Interviewer: The target is ribosome-binding factor A from Bacteroidota, with this sequence: MESRRQQKVASLLKDSMATYFMKKHGDFLGNRVLVSILSVSVTPDMGFARFYVSFLPDKEKQAMVDALNANVRKIRADIAKDLRHALRVIPVIEFYLDDSIAHASHMEELFKKLREEGEL

The starting binder is a nanobody: QVQLVESGGGLAKPGGSLRLSCVATGTSGFINAMGWYRQAPGKDRELVAEIYGGGGINYADSVKGRFTISRDDAKNAVYLQMSDLKSEDTAVYYCNINKLYLISSVILAVDYWGQGTRVTVSS

Predicted starting complex, target first:
């Protein structure tokens, strides 16, 4: 059961990290690998943030997560520049796999939503 | 609607130069890659050059040292400077952009293509 503060911090971190990887995924994984931030969990003391991620294309996922975790200090420093107005201290960051949305039926539903928004 | 407007094709002599331009309209958000592909009669479409938002560039081996790709993010434009043109460069050139969308926490990529502009290299 997360507090309001934990939920607000998790949402802020999720949005910042999602935007960061839309711009910078090539720095860590290669230009053709896309990273989605599915959820973020923050500990009660605000010391740690766990990022649950998925990748496209859906292969070699553990190696990709390992590459992100090998670079967490740089990633944390980069998002801290954007978040210094909202957070005094950025939690320690860890990345974990989440496979819940890799199924083809989920992709079809997401493309349907994109069409409904007039982007396609 | 995303729309790509290409210009700059035409006729050139061997050793000559052309500059292709492509401007994307109707797009807001993140363009992962912009690039040029070409298709000669009877052949498959092939990558010529692509440039990523982070600065990475990829060229086909056949054009390295002769062609230069660049992008202008403020205009959502991509350019191909073609120098030292050869008859083998004769093809229809297509602009491509790879646009990222964030839907329900998932990042999706969609490719968009221009109508094509003809480049003919002949003496």
């Amino acid at each position: 059961m997360e507090s309001r503060r934990q939920q607000k911090v998790a949402s802020l971190l999720k949005d910042s990290m999602a935007t960061y990887f839309m711009k910078k995924h090539g720095d860590f994984l290669g230009n053709r690998v896309l990273v989605s931030i599915l959820s973020v969990s923050v500990t009660p003391d605000m010391g740690f943030a766990r990022f649950y991620v998925s990748f496209l294309p859906d292969k070699e996922k553990q190696a990709m997560v390992d590459a992100l975790n090998a670079n967490v200090r740089k990633i944390r420093a980069d998002i801290a520049k954007d978040l210094r107005h909202a957070l005094r201290v950025i939690p320690v960051i860890e990345f974990y796999l989440d496979d819940s949305i890799a199924h083809a039926s989920h992709m079809e539903e997401l493309f349907k939503k994109l069409r409904e928004e007039g982007e396609l | 609607q995303v729309q790509l407007v290409e210009s700059g094709g035409g006729l050139a002599k061997p050793g000559g130069s052309l500059r292709l331009s492509c401007v994307a309209t109707g797009t807001s958000g993140f363009i992962n890659a912009m690039g040029w592909y070409r298709q000669a009669p009877g052949k498959d479409r092939e990558l010529v050059a692509e440039i990523y938002g982070g600065g990475g560039i990829n060229y086909a081996d056949s054009v390295k040292g002769r062609f230069t790709i660049s992008r202008d993010d403020a205009k959502n434009a991509v350019y191909l400077q073609m120098s030292d043109l050869k008859s083998e460069d004769t093809a229809v050139y297509y602009c491509n952009i790879n646009k990222l969308y964030l839907i329900s926490s998932v990042i999706l990529a969609v490719d968009y293509w221009g109508q094509g502009t003809r480049v003919t290299v002949s003496s």

Where do they meet?

Designer: The site spans target helices carrying K14 to D27 and H106 to L114, the strand from L34 to L38, and loops holding N31, R32 and E119. All three nanobody CDR loops reach it. Numbering is sequential along each chain, with no antibody scheme. Every structure and outcome here is a computed prediction, and none is measured.

Interviewer: What happens in the first trial, with F30H, Y101K, S105K and L108I?

Designer: The modelled interface deteriorates sharply, and the binder has no reliable placement. Originally, F30 lies against target M22 and K23, Y101 against target L114 and E119, and L108 against target L110 and F111. S105 hydrogen-bonds to target K14, so a lysine there might be repelled, but no replacement can be singled out.

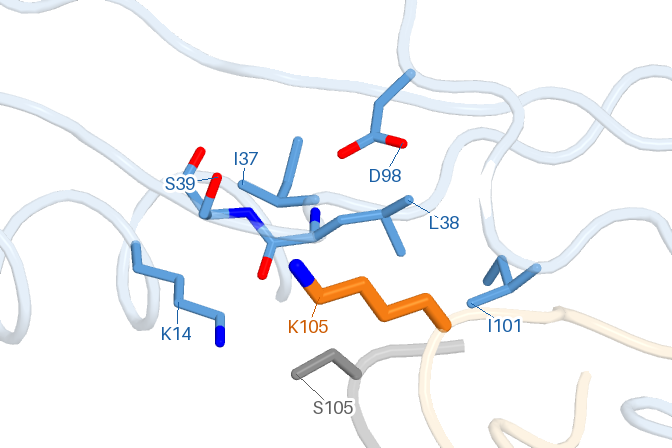
S105K overlaid on the earlier pose near target K14 and I37, with the old side chain gray, the new one orange and target residues blue. In every panel, a dashed line is a polar contact in that particular model; the text goes by what most predictions agree on, which may be fewer bonds.

Interviewer: What about G54N alone?

Designer: The modelled interface improves. Glycine at this CDR2 position has no steady contact, whereas asparagine hydrogen-bonds to target N31, which plausibly explains the gain. CDR3 also adjusts: L102 settles against target A18 and T19, S105 trades its hydrogen bond to target K14 for packing, and S104 loses its bond to target K113. This becomes the working design.

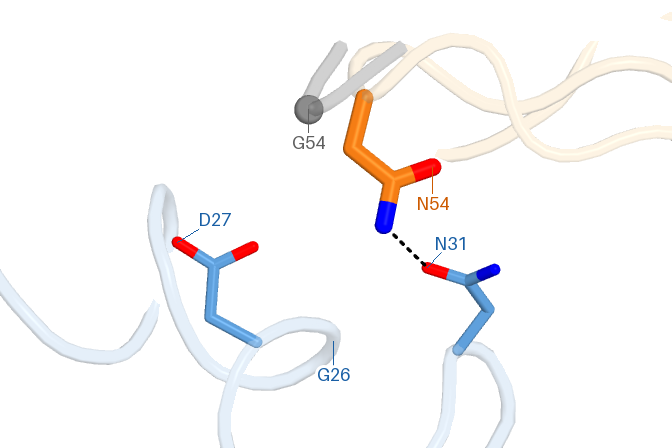
G54N beside target G26, D27 and N31.

Interviewer: Next come A33G, Y52R, V106G and I107F.

Designer: They bring a large deterioration in the modelled interface, with no dependable pose. A33 only grazes target R32, but Y52 packs and hydrogen-bonds there, and arginine would bring like charges together. Glycine removes the side chain that V106 rests on target S36 and L110, while phenylalanine enlarges I107 beside target M22 and L34. Any of these could contribute.

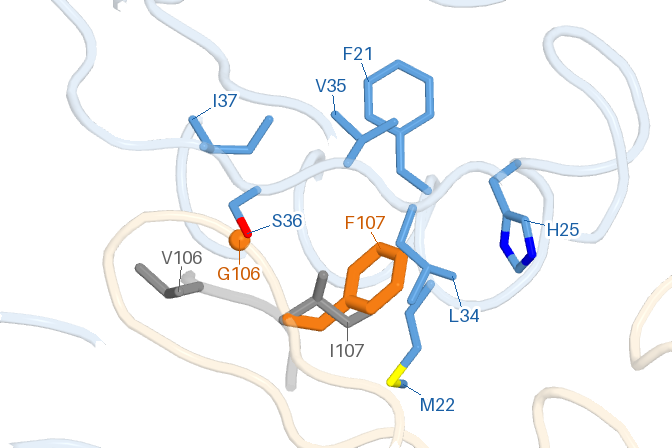
I107F and V106G overlaid on the earlier pose near target M22, L34 and S36.

Interviewer: And I107W by itself?

Designer: That is enough for the modelled interface to deteriorate severely. Isoleucine sits against target M22 and L34 while its backbone hydrogen-bonds to target S36. With tryptophan, no convincing complex forms. I infer that the large ring lacks room where CDR3 runs close to the target strand.

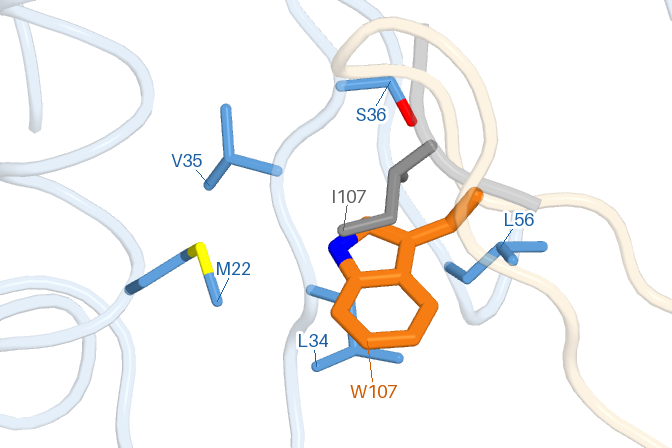
I107W among target M22, L34, V35 and S36.

Interviewer: How does N32Y with L100M fare?

Designer: The modelled interface deteriorates greatly, leaving the pose uncertain. In the working design, N32 hydrogen-bonds to target H25, and L100 nestles against target M22 and L34. Tyrosine may be too bulky, or flexible methionine may fit less well than branched leucine. The trial cannot separate them.

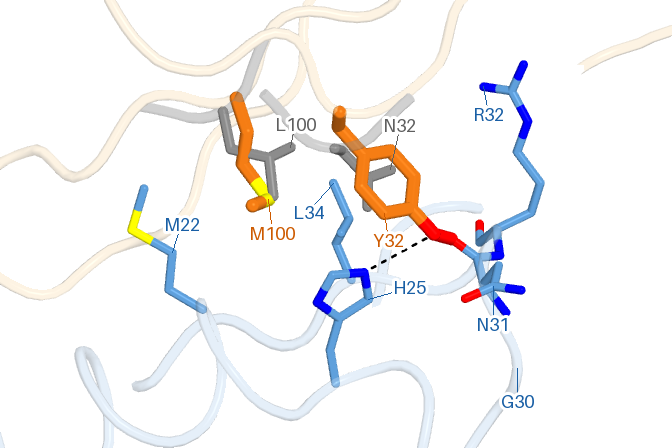
N32Y and L100M near target M22, H25, N31 and L34.

Interviewer: Suppose CDR3 takes S105W, V106S, I107F and L108G.

Designer: The result is a steep deterioration of the modelled interface, without a trustworthy pose. S105 pairs backbone to backbone with target I37, I107 bonds to target S36, and V106 and L108 cover helix residues including target L110. The replacements probably crowd the strand while stripping hydrophobic cover from the helix.

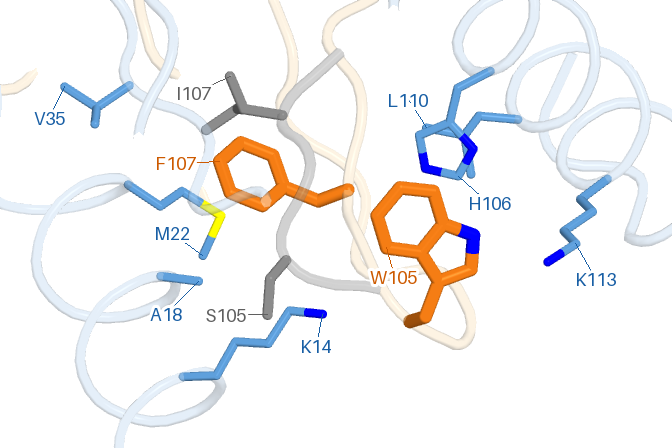
I107F and S105W overlaid on the earlier pose near target K14, A18, M22 and V35.

Interviewer: What of A33V, N54G, N98L and L108D?

Designer: Here the modelled interface deteriorates heavily, and no pose is credible. A33 and N98 only brush target R32, and reverting N54 removes its bond to target N31. L108D puts a charge where leucine meets target M107, L110, F111 and L114. Burying an acid there would be costly, though its effect is not isolated.

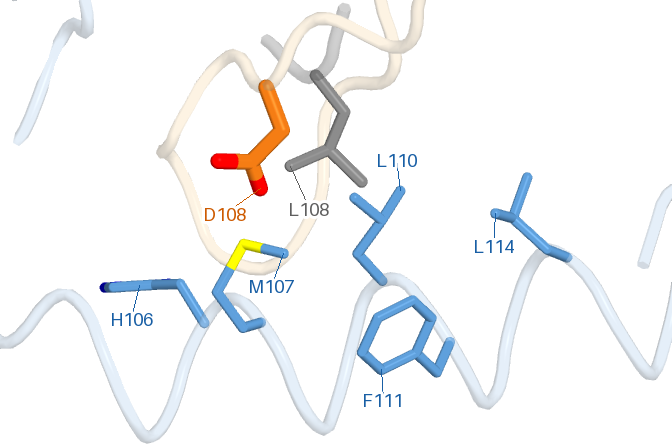
L108D facing target M107, L110, F111 and L114.

Interviewer: And the pair Y52F and N98Q?

Designer: With these, the modelled interface improves. Phenylalanine gives up the tyrosine's hydrogen bond to target R32 but keeps the ring against target N31 and R32. Glutamine, longer than asparagine, turns a glancing contact with that arginine into a hydrogen bond. Neither earns the credit alone, and both enter the working design.

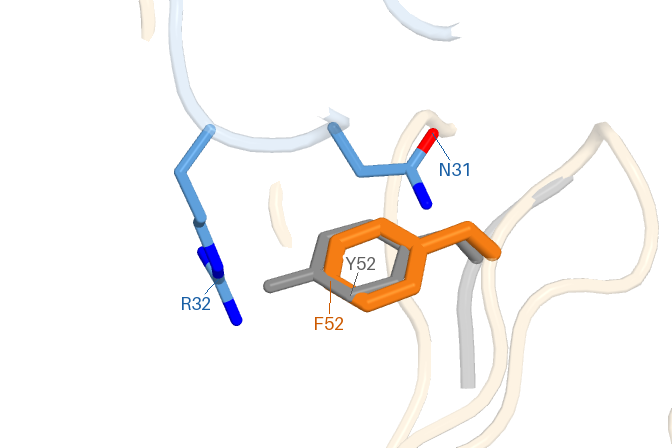
Y52F against target N31 and R32.

Interviewer: What does N32E do?

Designer: The modelled interface deteriorates. Binder N32 hydrogen-bonds to target H25 and to the backbone of target N31, and glutamate keeps only the histidine bond. An amide can donate as well as accept hydrogen bonds, while a carboxylate only accepts, which may explain the loss. Asparagine stays.

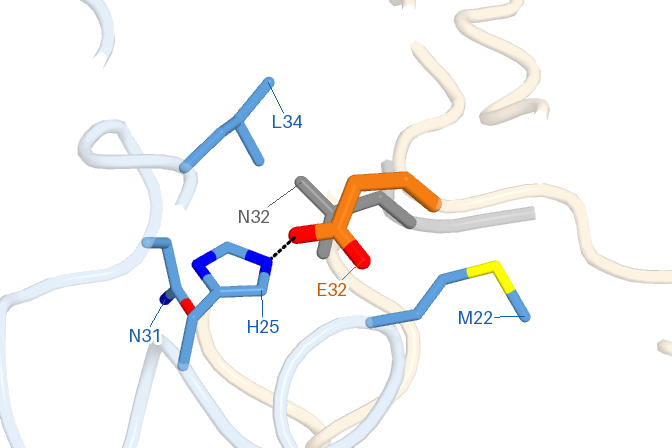
N32E near target H25 and N31.

Interviewer: Now take F30Y, Y101T, S105G and Y112K.

Designer: Together they improve the modelled interface and join the working design. Y30 keeps the ring against target M22 and K23. G105 loses the serine's packing but retains backbone pairing with target I37, and neighbouring S104 gains a backbone bond to target K14. T101 largely withdraws from target E119 and L120, K112 has no steady contact, and Q98 loses its bond to target R32. Glycine may let the loop settle better, but the contacts do not clearly explain the gain.

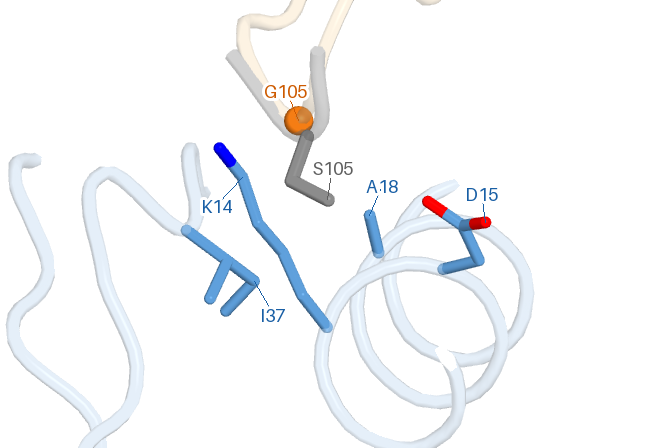
S105G near target K14, A18 and I37.

Interviewer: What follows from Y30D, E50A, L102K and L108A?

Designer: A major deterioration of the modelled interface, with the binder's position unresolved. These replacements remove the Y30 ring from target M22 and K23, and the E50 salt bridge from target R32. They also put a charge where L102 covers target A18, T19 and M22, and shorten L108 beside target L114. The losses may well compound.

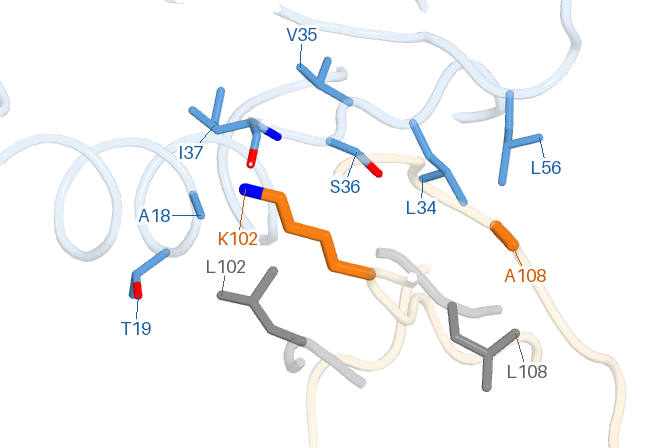
L102K and L108A overlaid on the earlier pose near target A18, T19 and L34.

Interviewer: Consider Y30W, A33L, L108G and A109G.

Designer: The modelled interface deteriorates drastically, and no stable placement emerges. Larger side chains replace Y30, beside target M22 and K23, and A33, near target R32. Glycines remove the contact of L108 with target L114 and the light touch of A109 on target L34. Crowding and a floppier CDR3 are both plausible causes.

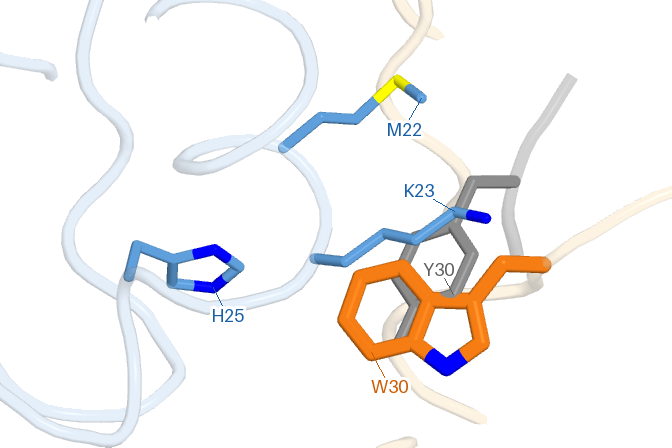
Y30W overlaid on the earlier pose beside target M22, K23 and H25.

Interviewer: How about K99I?

Designer: The modelled interface is essentially unchanged. Lysine forms a salt bridge with target E119, and isoleucine has no steady partner. That bridge seems to contribute little, perhaps because water competes for both charges. The working design keeps lysine.

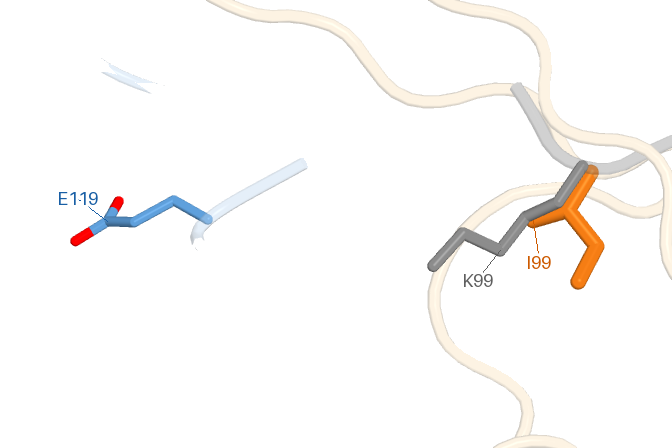
K99I near target E119.

Interviewer: And G105T with I107A?

Designer: These leave the modelled interface about level, so neither is carried forward. Threonine keeps the backbone pairing, adds a bond to the backbone of target I37, and lies against target K14, A18 and I37. Alanine keeps the backbone bond to target S36 but loses contact with target M22, L34 and V35. Elsewhere, A109 meets target L34, while L102 leaves target T19 and S104 releases target K14. Gains and losses may cancel.

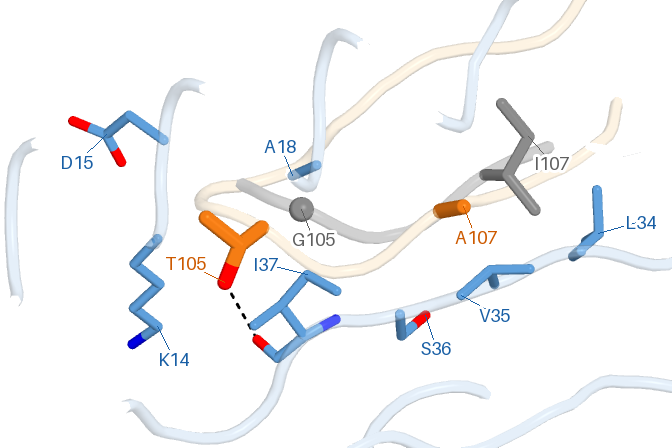
G105T and I107A along target K14, A18 and L34 to I37.

Interviewer: What do Y30R, N32S, L100Q and L102F give?

Designer: The modelled interface deteriorates by a wide margin, with no believable pose. Y30, L100 and L102 all touch target M22, and they become charged, polar and bulkier respectively. Serine may also be too short for the bonds N32 makes to target H25 and N31. Disrupted packing around the methionine is a reasonable guess.

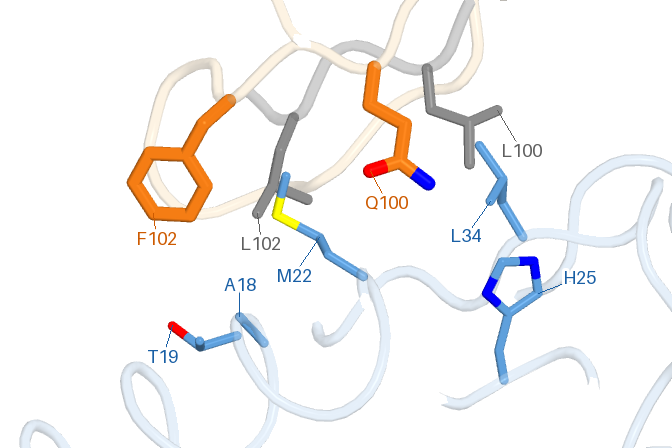
L100Q and L102F around target A18, T19, M22 and L34.

Interviewer: Then E50Q and F52D?

Designer: The modelled interface deteriorates strongly. Q50 loses the salt bridge and scarcely reaches target R32. D52 touches and hydrogen-bonds to target N31, but abandons the arginine that the ring covered. Binder N32 and N54 also lose their bonds to target N31, and I107 leaves target V35. Moving the negative charge apparently cannot substitute for having both glutamate and a ring at target R32.

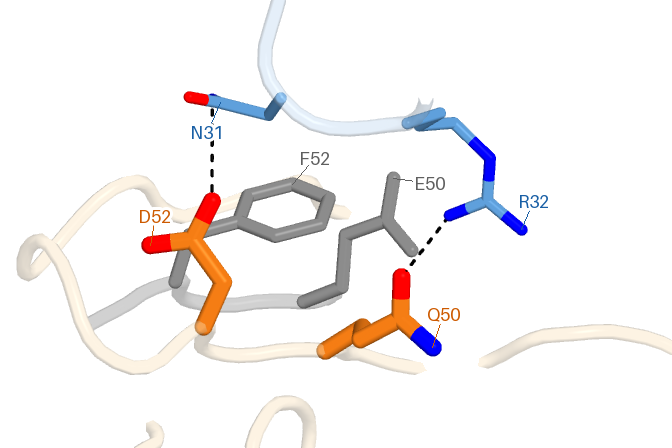
F52D and E50Q beside target N31 and R32.

Interviewer: What about N32F, N54Q, L102A and G105L?

Designer: Deterioration of the modelled interface is severe, and the pose is indeterminate. Phenylalanine cannot make the side-chain hydrogen bonds of N32, and glutamine lengthens N54 at target N31. Alanine reduces the cover over target A18, T19 and M22, while leucine adds bulk beside target I37. Their separate effects are unknown.

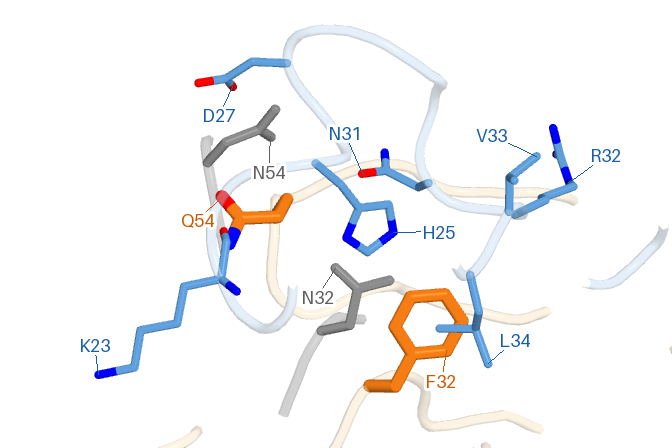
N32F and N54Q near target H25, D27 and N31.

Interviewer: And A33W, F52Y, G105L and L108V?

Designer: The modelled interface deteriorates markedly, with no secure docking. Tyrosine at 52 has already been accommodated against target N31 and R32, so the others look likelier causes. Tryptophan may crowd target R32, leucine may disturb the pairing with target I37, and valine may fall short of target L114.

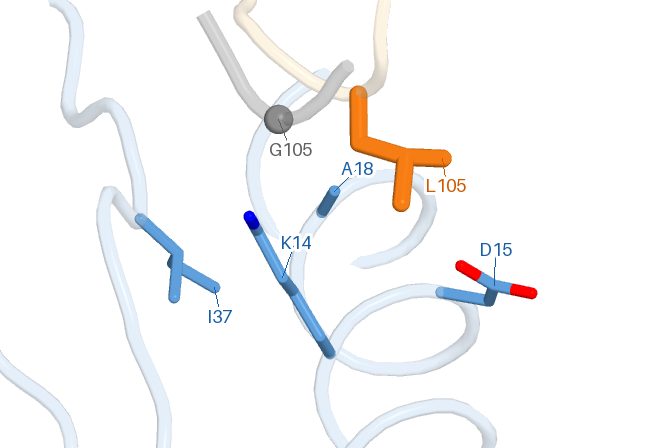
G105L near target K14, A18 and I37.

Interviewer: Which design is best overall?

Designer: The one carrying F30Y, Y52F, G54N, N98Q, Y101T, S105G and Y112K. Its modelled interface is greatly improved over the start and is predicted with confidence.

Its sequence is: QVQLVESGGGLAKPGGSLRLSCVATGTSGYINAMGWYRQAPGKDRELVAEIFGNGGINYADSVKGRFTISRDDAKNAVYLQMSDLKSEDTAVYYCNIQKLTLISGVILAVDKWGQGTRVTVSS

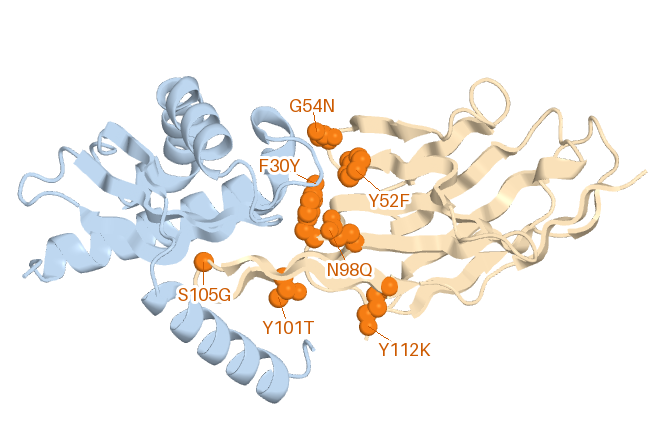
The whole final complex, with the target pale blue, the binder pale orange and side chains that differ from the start as orange spheres.

Interviewer: What does this target want from a binder?

Designer: The predictions favor a CDR3 whose backbone at 105 and 107 pairs with target I37 and S36. That goes with a small residue at 105 and isoleucine at 107, although threonine and alanine are tolerated there together. Around target M22, they favor phenylalanine or tyrosine at 30 and leucines at 100 and 102. Aliphatic side chains at 103, 106 and 108 cover the target helix bearing L110 and L114. Support for these packing positions comes mostly from contacts and combined replacements.

At target H25, N31 and R32, the predictions favor asparagines at binder positions 32 and 54, glutamate at 50 and an aromatic ring at 52. The K99 salt bridge appears dispensable. They disfavor tryptophan at 107, glutamate at 32, losing the acid at 50 and the ring at 52 together, and, less certainly, charges or glycines in place of the hydrophobic contacts.